# A nanobody against an Imm8 family immunity protein

The surface covered by this nanobody, on an Imm8 family immunity protein from Clostridium, combines an exposed loop, neighboring strands and helical segments bearing acidic side chains. All structures and binding outcomes described here were computed, not measured.

Target sequence: MMIKTFVKMMEEWGEDVDDFYVSYEVGIGPSEIKGAFEAFYLDIISPKRLERVLLNGGIIIPRGYMITSDFNVKEIENQINKIIKRCETKDLDDTYHNISKFLRWEEDSI

Starting nanobody: QVQLVESGGGLVQAEGSLRLSCLVSGDVSIGASMGWYRQAPGKQREFVARISIGGKLYYADSVRGRFTISKDNSKKTLYLQMGSLQPEDTAVYYCRLNWEQFYWGQGTQVTVSS

Modelled complex:
């Protein structure tokens, strides 16, 4: 299992470098099938931005969130690779279900 | 070049049935993930059904038990059998292929009258 695509879907930046909200679509699939992937969603949010989001009300259950003060794409990719490796099993769909505990799987109605 | 062409949409009465087809052309592995999505006027596009890379079937809760997704690899065609149709199923239905990027069809209109 590996990252196949890593596409920025949205980004919002404040005046400061520690004020951001960036959304990614992450394609993850087997190495043996070069073009094939399943889509997952990931939000990268700074604490400063998260505070403002929470002021709009309620409780956030942060599945598919990475909370960090320093936006670093290489570290984000490293964390995704660690999740994939930890979640990998012999069955593809079991692996995707395991990954879905950390990233939002597109078919998150299961 | 990969192309997707949907067909089978139309006007149908509530409780009726339709079968959508999505013909895939181009050099695509049979292991590719494929699915159906829909968009009603003024709403966001939403997931309907998908066949995963592992070959398992997934459905949105709103269609589970009423819709059946399938594919015929020899015909390079994805199907959506829609039963017990309701007015809230009215939308443009799109097929999508996950192969190196997302590929989308042009969409086919489904209209369910009461």
């Amino acid at each position: 299992m590996m990252i196949k695509t890593f596409v920025k879907m949205m980004e919002e930046w404040g005046e400061d470098v520690d004020d951001f909200y960036v959304s990614y679509e992450v394609g993850i699939g087997p190495s043996e099938i070069k073009g094939a992937f399943e889509a997952f969603y990931l939000d990268i949010i700074s604490p400063k931005r998260l505070e403002r989001v929470l002021l709009n009300g309620g409780i956030i259950i942060p599945r598919g969130y990475m909370i960090t003060s320093d936006f670093n794409v290489k570290e984000i990719e490293n964390q995704i690779n660690k999740i994939i490796k930890r979640c990998e099993t012999k069955d593809l769909d079991d692996t995707y279900h395991n990954i879905s505990k950390f990233l939002r799987w597109e078919e998150d109605s299961i | 070049q990969v192309q997707l062409v949907e067909s089978g949409g139309g006007l149908v009465q509530a409780e009726g049935s339709l079968r959508l087809s999505c013909l895939v052309s181009g050099d695509v592995s049979i292991g590719a993930s494929m699915g159906w999505y829909r968009q009603a006027p003024g709403k966001q596009r939403e997931f309907v059904a998908r066949i995963s890379i592992g070959g398992k079937l997934y459905y949105a809760d709103s269609v589970r038990g009423r819709f059946t997704i399938s594919k015929d690899n020899s015909k390079k065609t994805l199907y959506l059998q829609m039963g017990s149709l309701q007015p809230e199923d009215t939308a443009v239905y799109y097929c999508r292929l996950n192969w190196e990027q997302f590929y989308w069809g042009q969409g086919t209109q489904v209209t369910v009258s009461s």

Numbering runs sequentially along each chain, without an antibody numbering scheme. Each round altered the best design so far, called the reference, and was compared with it. All substitutions are in the nanobody.

## Round 1: Y58->F/R96->E

Y58 in CDR2 hydrogen-bonded to target D93 and H97, while R96 in CDR3 formed a salt bridge with target E106. The pair was predicted to diminish binding and was dropped.

F58 packed on target W105 and E107 but lacked a hydroxyl for hydrogen bonding, and E96 placed negative charge beside E106. Either could have contributed.

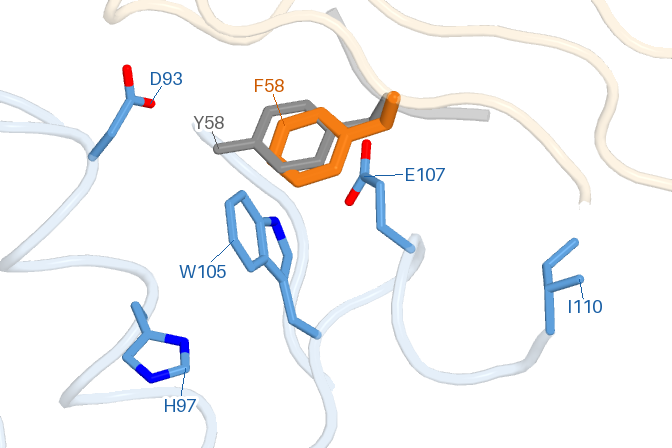
Y58->F near target D93, H97, W105 and E107, with the old side chain gray, the new one orange and target residues blue. Each close-up shows one of several predicted models, with close polar atoms joined by dashes; the text follows the consensus of the predictions, so the two can differ.

## Round 2: G31->W/N98->W

G31 in CDR1 had no steady contact, whereas N98 in CDR3 packed on target F37 and hydrogen-bonded to its backbone. The modelled interface deteriorated sharply, and the reference stood.

No reliable binding arrangement emerged. The tryptophans may have been too bulky, but there were no dependable contacts to confirm this.

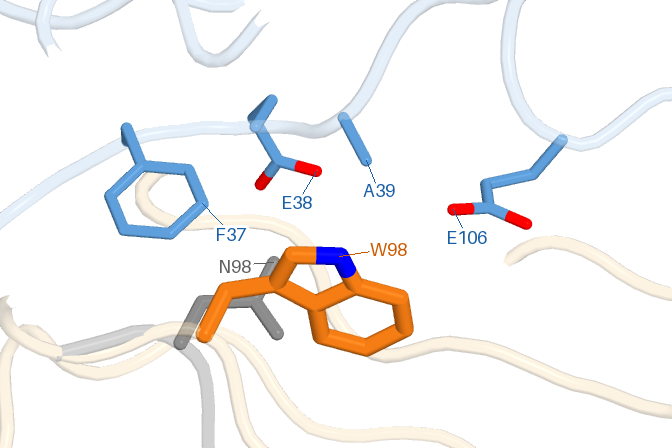
N98->W beside target F37, E38, A39 and E106.

## Round 3: S33->P/W99->Y

S33 in CDR1 hydrogen-bonded to target E38, and W99 in CDR3 lay against target I33, G35 and A36. The substitutions were predicted to stabilize the complex, and both entered the reference.

P33 packed on target F37 and Y99 on G35. Nanobody S29 gained a hydrogen bond to the target K34 backbone, while Y58 lost its bonds to D93 and H97. A rigid proline and a smaller aromatic ring may together have fitted the target loop better.

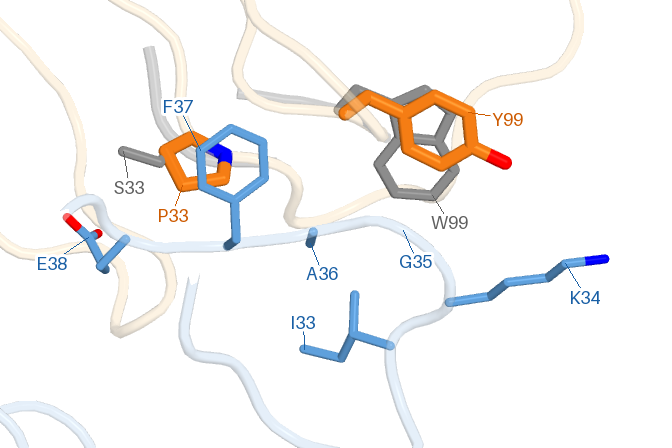
W99->Y and S33->P along target residues I33 to E38.

## Round 4: S29->H/Y58->L

S29 in CDR1 bonded to the target K34 backbone, and Y58 now rested on target E107. Predicted binding was essentially unchanged, so neither substitution was kept.

H29 packed on target I33, and L58 still met E107. At target D93, a salt bridge from nanobody K56 replaced a hydrogen bond from S52. Gains and losses may have cancelled.

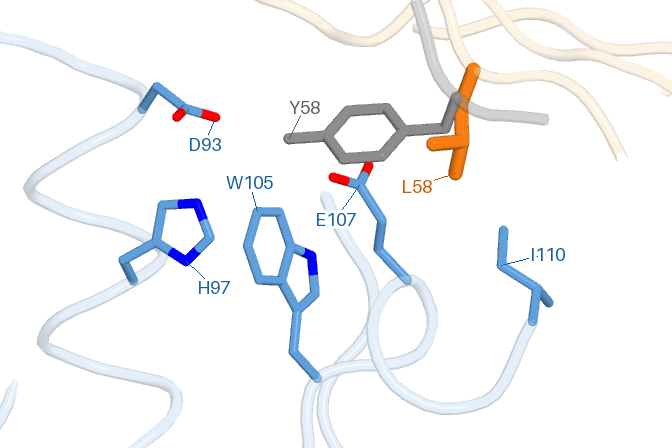
Y58->L near target W105, E107 and I110.

## Round 5: R50->N/R96->N

R50 in CDR2 formed salt bridges with target E38 and E107, as R96 did with E106. Replacing both was predicted to destabilize the complex severely, and the arginines stayed.

N50 hydrogen-bonded to E107, but N96 had no lasting partner. Short, neutral amides probably could not replace long cations facing this acidic surface.

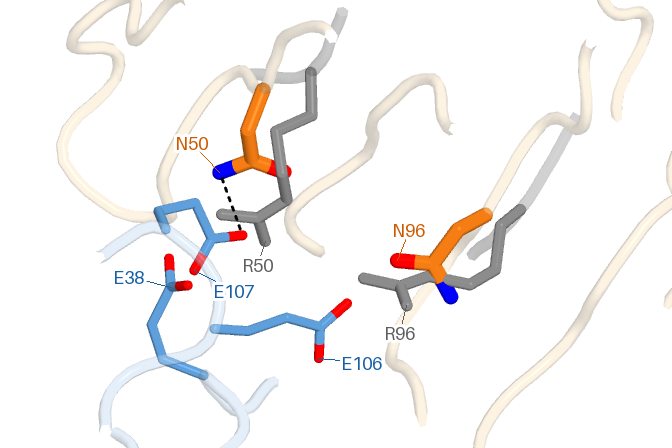
R50->N and R96->N facing target E38, E106 and E107.

## Round 6: S52->K/Y99->R

S52 in CDR2 hydrogen-bonded to target D93, and Y99 packed on target G35. Predicted binding diminished greatly, and the pair was discarded.

K52 formed salt bridges with target D93 and E107, and R99 bonded to the K34 backbone. However, nanobody I53 lost its backbone hydrogen bond to target E38. That loss, or the missing ring at 99, may have outweighed the new attractions.

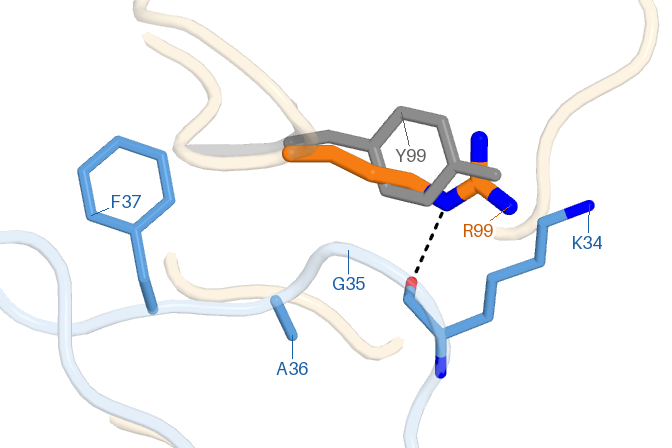
Y99->R beside target K34, G35, A36 and F37.

## Round 7: R96->P/F102->V

R96 paired with target E106, while F102 in CDR3 packed on target E25, F37 and A39. The modelled interface deteriorated markedly, leaving the reference in place.

P96 made no steady contact, and V102 reached only F37. Lost charge pairing and reduced packing were both plausible causes.

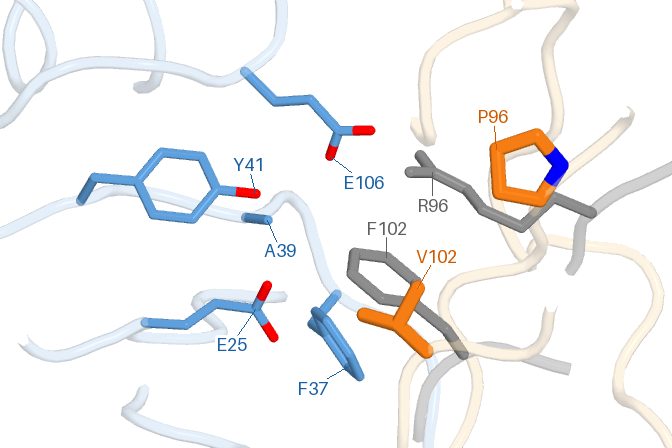
F102->V and R96->P near target E25, F37, A39 and E106.

## Round 8: S29->A/R50->P

S29 bonded to the target K34 backbone, and R50 bridged target E38 and E107. These substitutions were predicted to diminish binding steeply and were set aside.

A29 only grazed the target loop, and P50 touched E107 without a charge to offer. Since S29 had been replaced without net cost in round 4, suspicion fell mainly on losing R50, although proline may also have strained the nanobody backbone.

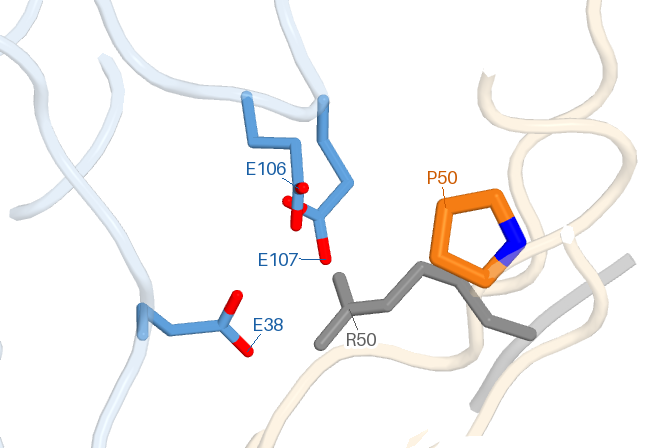
R50->P opposite target E38, E106 and E107.

## Round 9: N98->I/F102->Y

N98 hydrogen-bonded to the backbone of target F37, and F102 covered target E25, F37 and A39. A large destabilization of the complex was predicted, and neither change survived.

I98 still packed on F37, but its hydrocarbon side chain could not hydrogen-bond. Y102 bonded to E25 and lost contact with A39. The new bond apparently failed to compensate, though the two effects could not be separated.

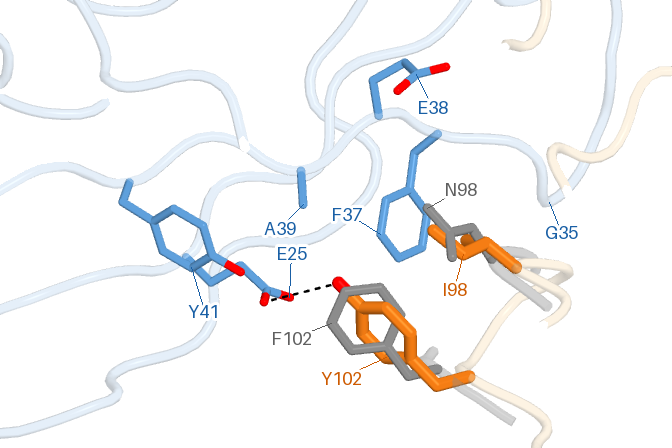
F102->Y and N98->I around target E25, F37 and A39.

## Round 10: Y58->F

Y58 lay against target E107. Removing its hydroxyl left the modelled interface about as good as before, and tyrosine was retained.

F58 packed in the same way, although nanobody S52 lost its bond to target D93. The hydroxyl evidently mattered little here. This hinted that R96->E caused the decline in round 1, though Y58 had still been hydrogen-bonded in that earlier reference.

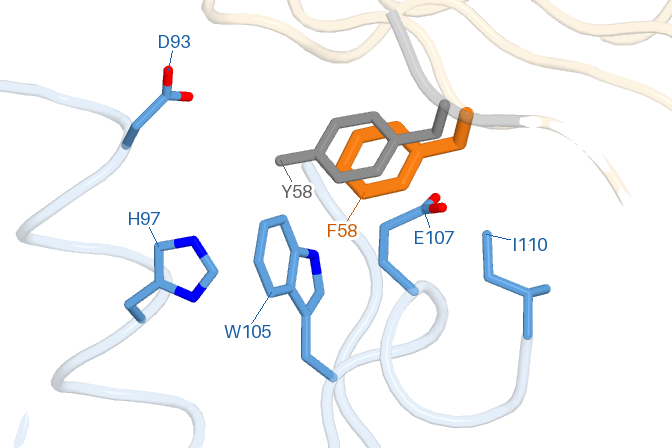
Y58->F near target W105, E107 and I110.

## Round 11: Y58->T/E100->Y

Y58 packed on target E107, and E100 in CDR3 made a backbone-to-backbone hydrogen bond with target G35. The pair was predicted to boost binding and was carried forward.

T58 hydrogen-bonded to E107 and packed on target I110, while nanobody S52 let go of D93. Y100 kept the backbone bond and added packing on target K34 and G35. A well-placed hydroxyl, fuller loop coverage and less negative charge could each have helped.

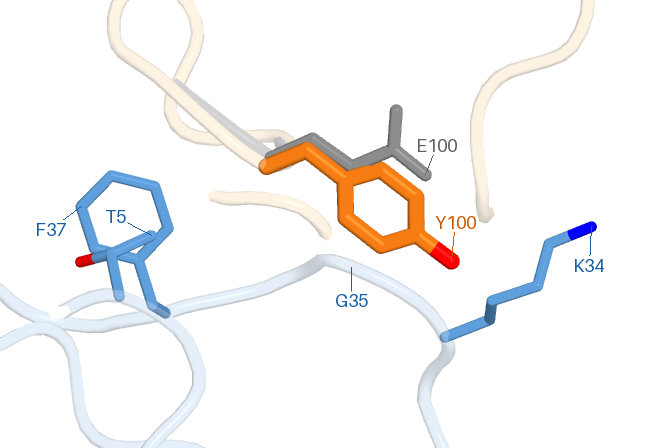
E100->Y beside target K34, G35 and F37.

## Round 12: S52->R

S52 now merely brushed target E38. With arginine there, the modelled interface improved, and this design became the reference.

R52 formed salt bridges with target D93 and E107 and packed on W105. Its long side chain and broad guanidinium group probably suited this acidic site. Lysine had reached the same acids in round 6, but in an earlier reference, alongside Y99->R and without the W105 contact, so that result did not rule out a cation here.

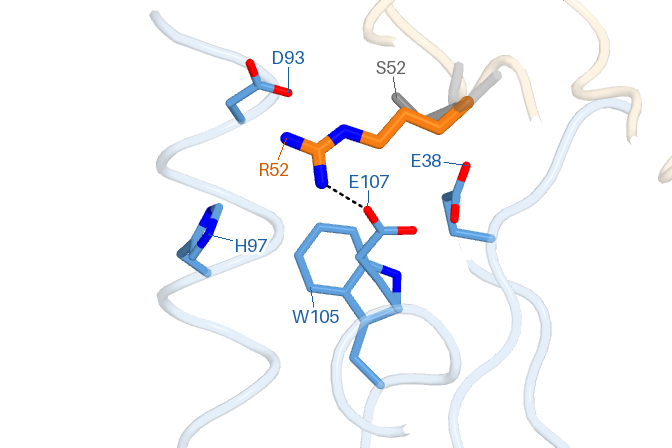
S52->R among target E38, D93, W105 and E107.

## Round 13: R52->G/Y99->S

R52 engaged target D93, W105 and E107, while Y99 packed on target K34 and G35. Shrinking both was predicted to destabilize the complex substantially, so the reference held.

G52 and S99 scarcely reached the target. The likely cost was the combined loss of salt bridges and loop coverage.

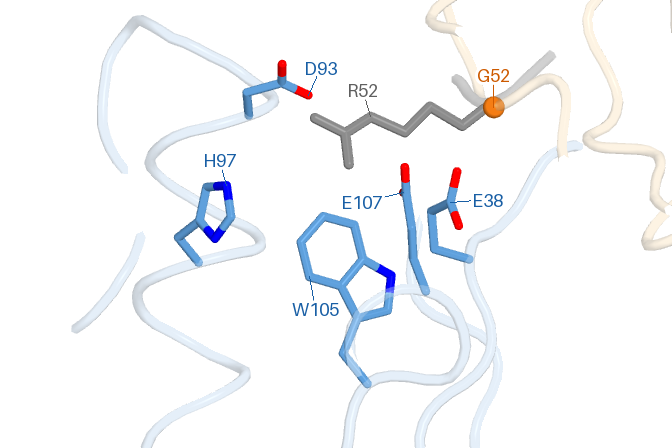
R52->G near target E38, D93, W105 and E107.

## Round 14: I53->L

I53 in CDR2 nestled among target P30, A36, F37, E38, L92 and Y96, with a backbone hydrogen bond to E38. Leucine made no appreciable difference to predicted binding and was not adopted.

L53 preserved the bond and all the packing except that on L92, suggesting that this largely hydrophobic site tolerated either branching pattern.

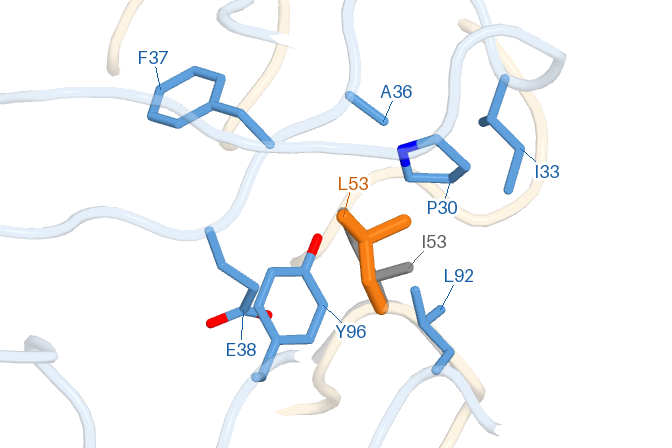
I53->L among target P30, A36, F37, L92 and Y96.

## Round 15: R52->E/Q101->V

R52 paired with target D93 and E107, whereas Q101 in CDR3 only skimmed target F37. The modelled interface deteriorated drastically, and the variant was dropped.

The nanobody docked differently, with E52 against target M9 and near the like-charged E25, and V101 grazing target I60 and Y65. Charge reversal probably made the original site repulsive, although it was not tested alone.

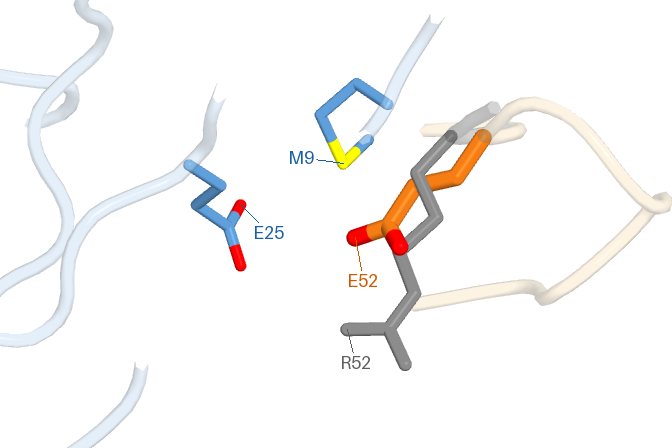
R52->E near target M9 and E25, with the old binder laid onto the new pose.

## Round 16: F102->R

F102 packed on target E25, F37 and A39. Arginine was predicted to diminish binding heavily, and phenylalanine remained.

R102 gained a salt bridge with E25 but gave up the packing. This lone substitution suggested that covering the F37 and A39 patch was worth more than pairing with the adjacent acid.

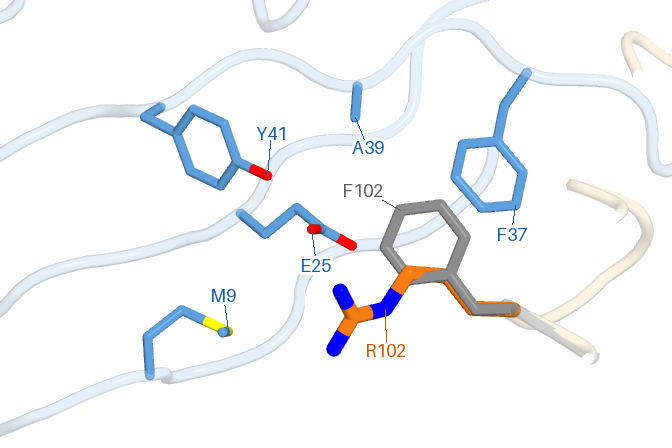
F102->R near target E25, F37, A39 and Y41.

## The final design

The best design, from round 12, carried S33->P/S52->R/Y58->T/W99->Y/E100->Y. It had a confidently modelled interface and was predicted to bind far better than the starting nanobody.

Final nanobody: QVQLVESGGGLVQAEGSLRLSCLVSGDVSIGAPMGWYRQAPGKQREFVARIRIGGKLTYADSVRGRFTISKDNSKKTLYLQMGSLQPEDTAVYYCRLNYYQFYWGQGTQVTVSS

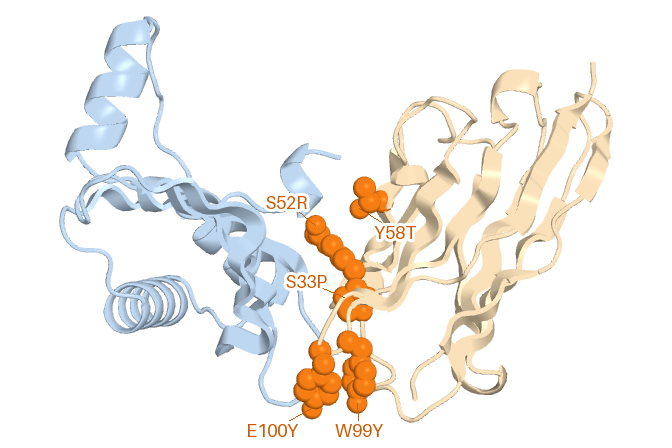
The final complex, with the target pale blue, the nanobody pale orange and side chains that differ from the start as orange spheres.

## What this target wants

The predictions favored arginines at nanobody positions 50, 52 and 96, facing target E38, D93, E106 and E107. Only R52 was tested alone, but every variant that removed one of them fared worse. T58 supplied a further hydrogen bond to E107, at a position that also tolerated phenylalanine.

Along target K34 to A39, the models favored close packing and bonds to the backbone: P33 against A36, isoleucine or leucine at 53, asparagine at 98, tyrosines at 99 and 100, and phenylalanine at 102. Support for positions 33, 98, 99 and 100 came only from paired substitutions.

The predictions argued against acidic or neutral replacements for the arginines, bulky or purely hydrophobic residues at 98, and trading aromatic packing at 99 or 102 for a small or charged side chain.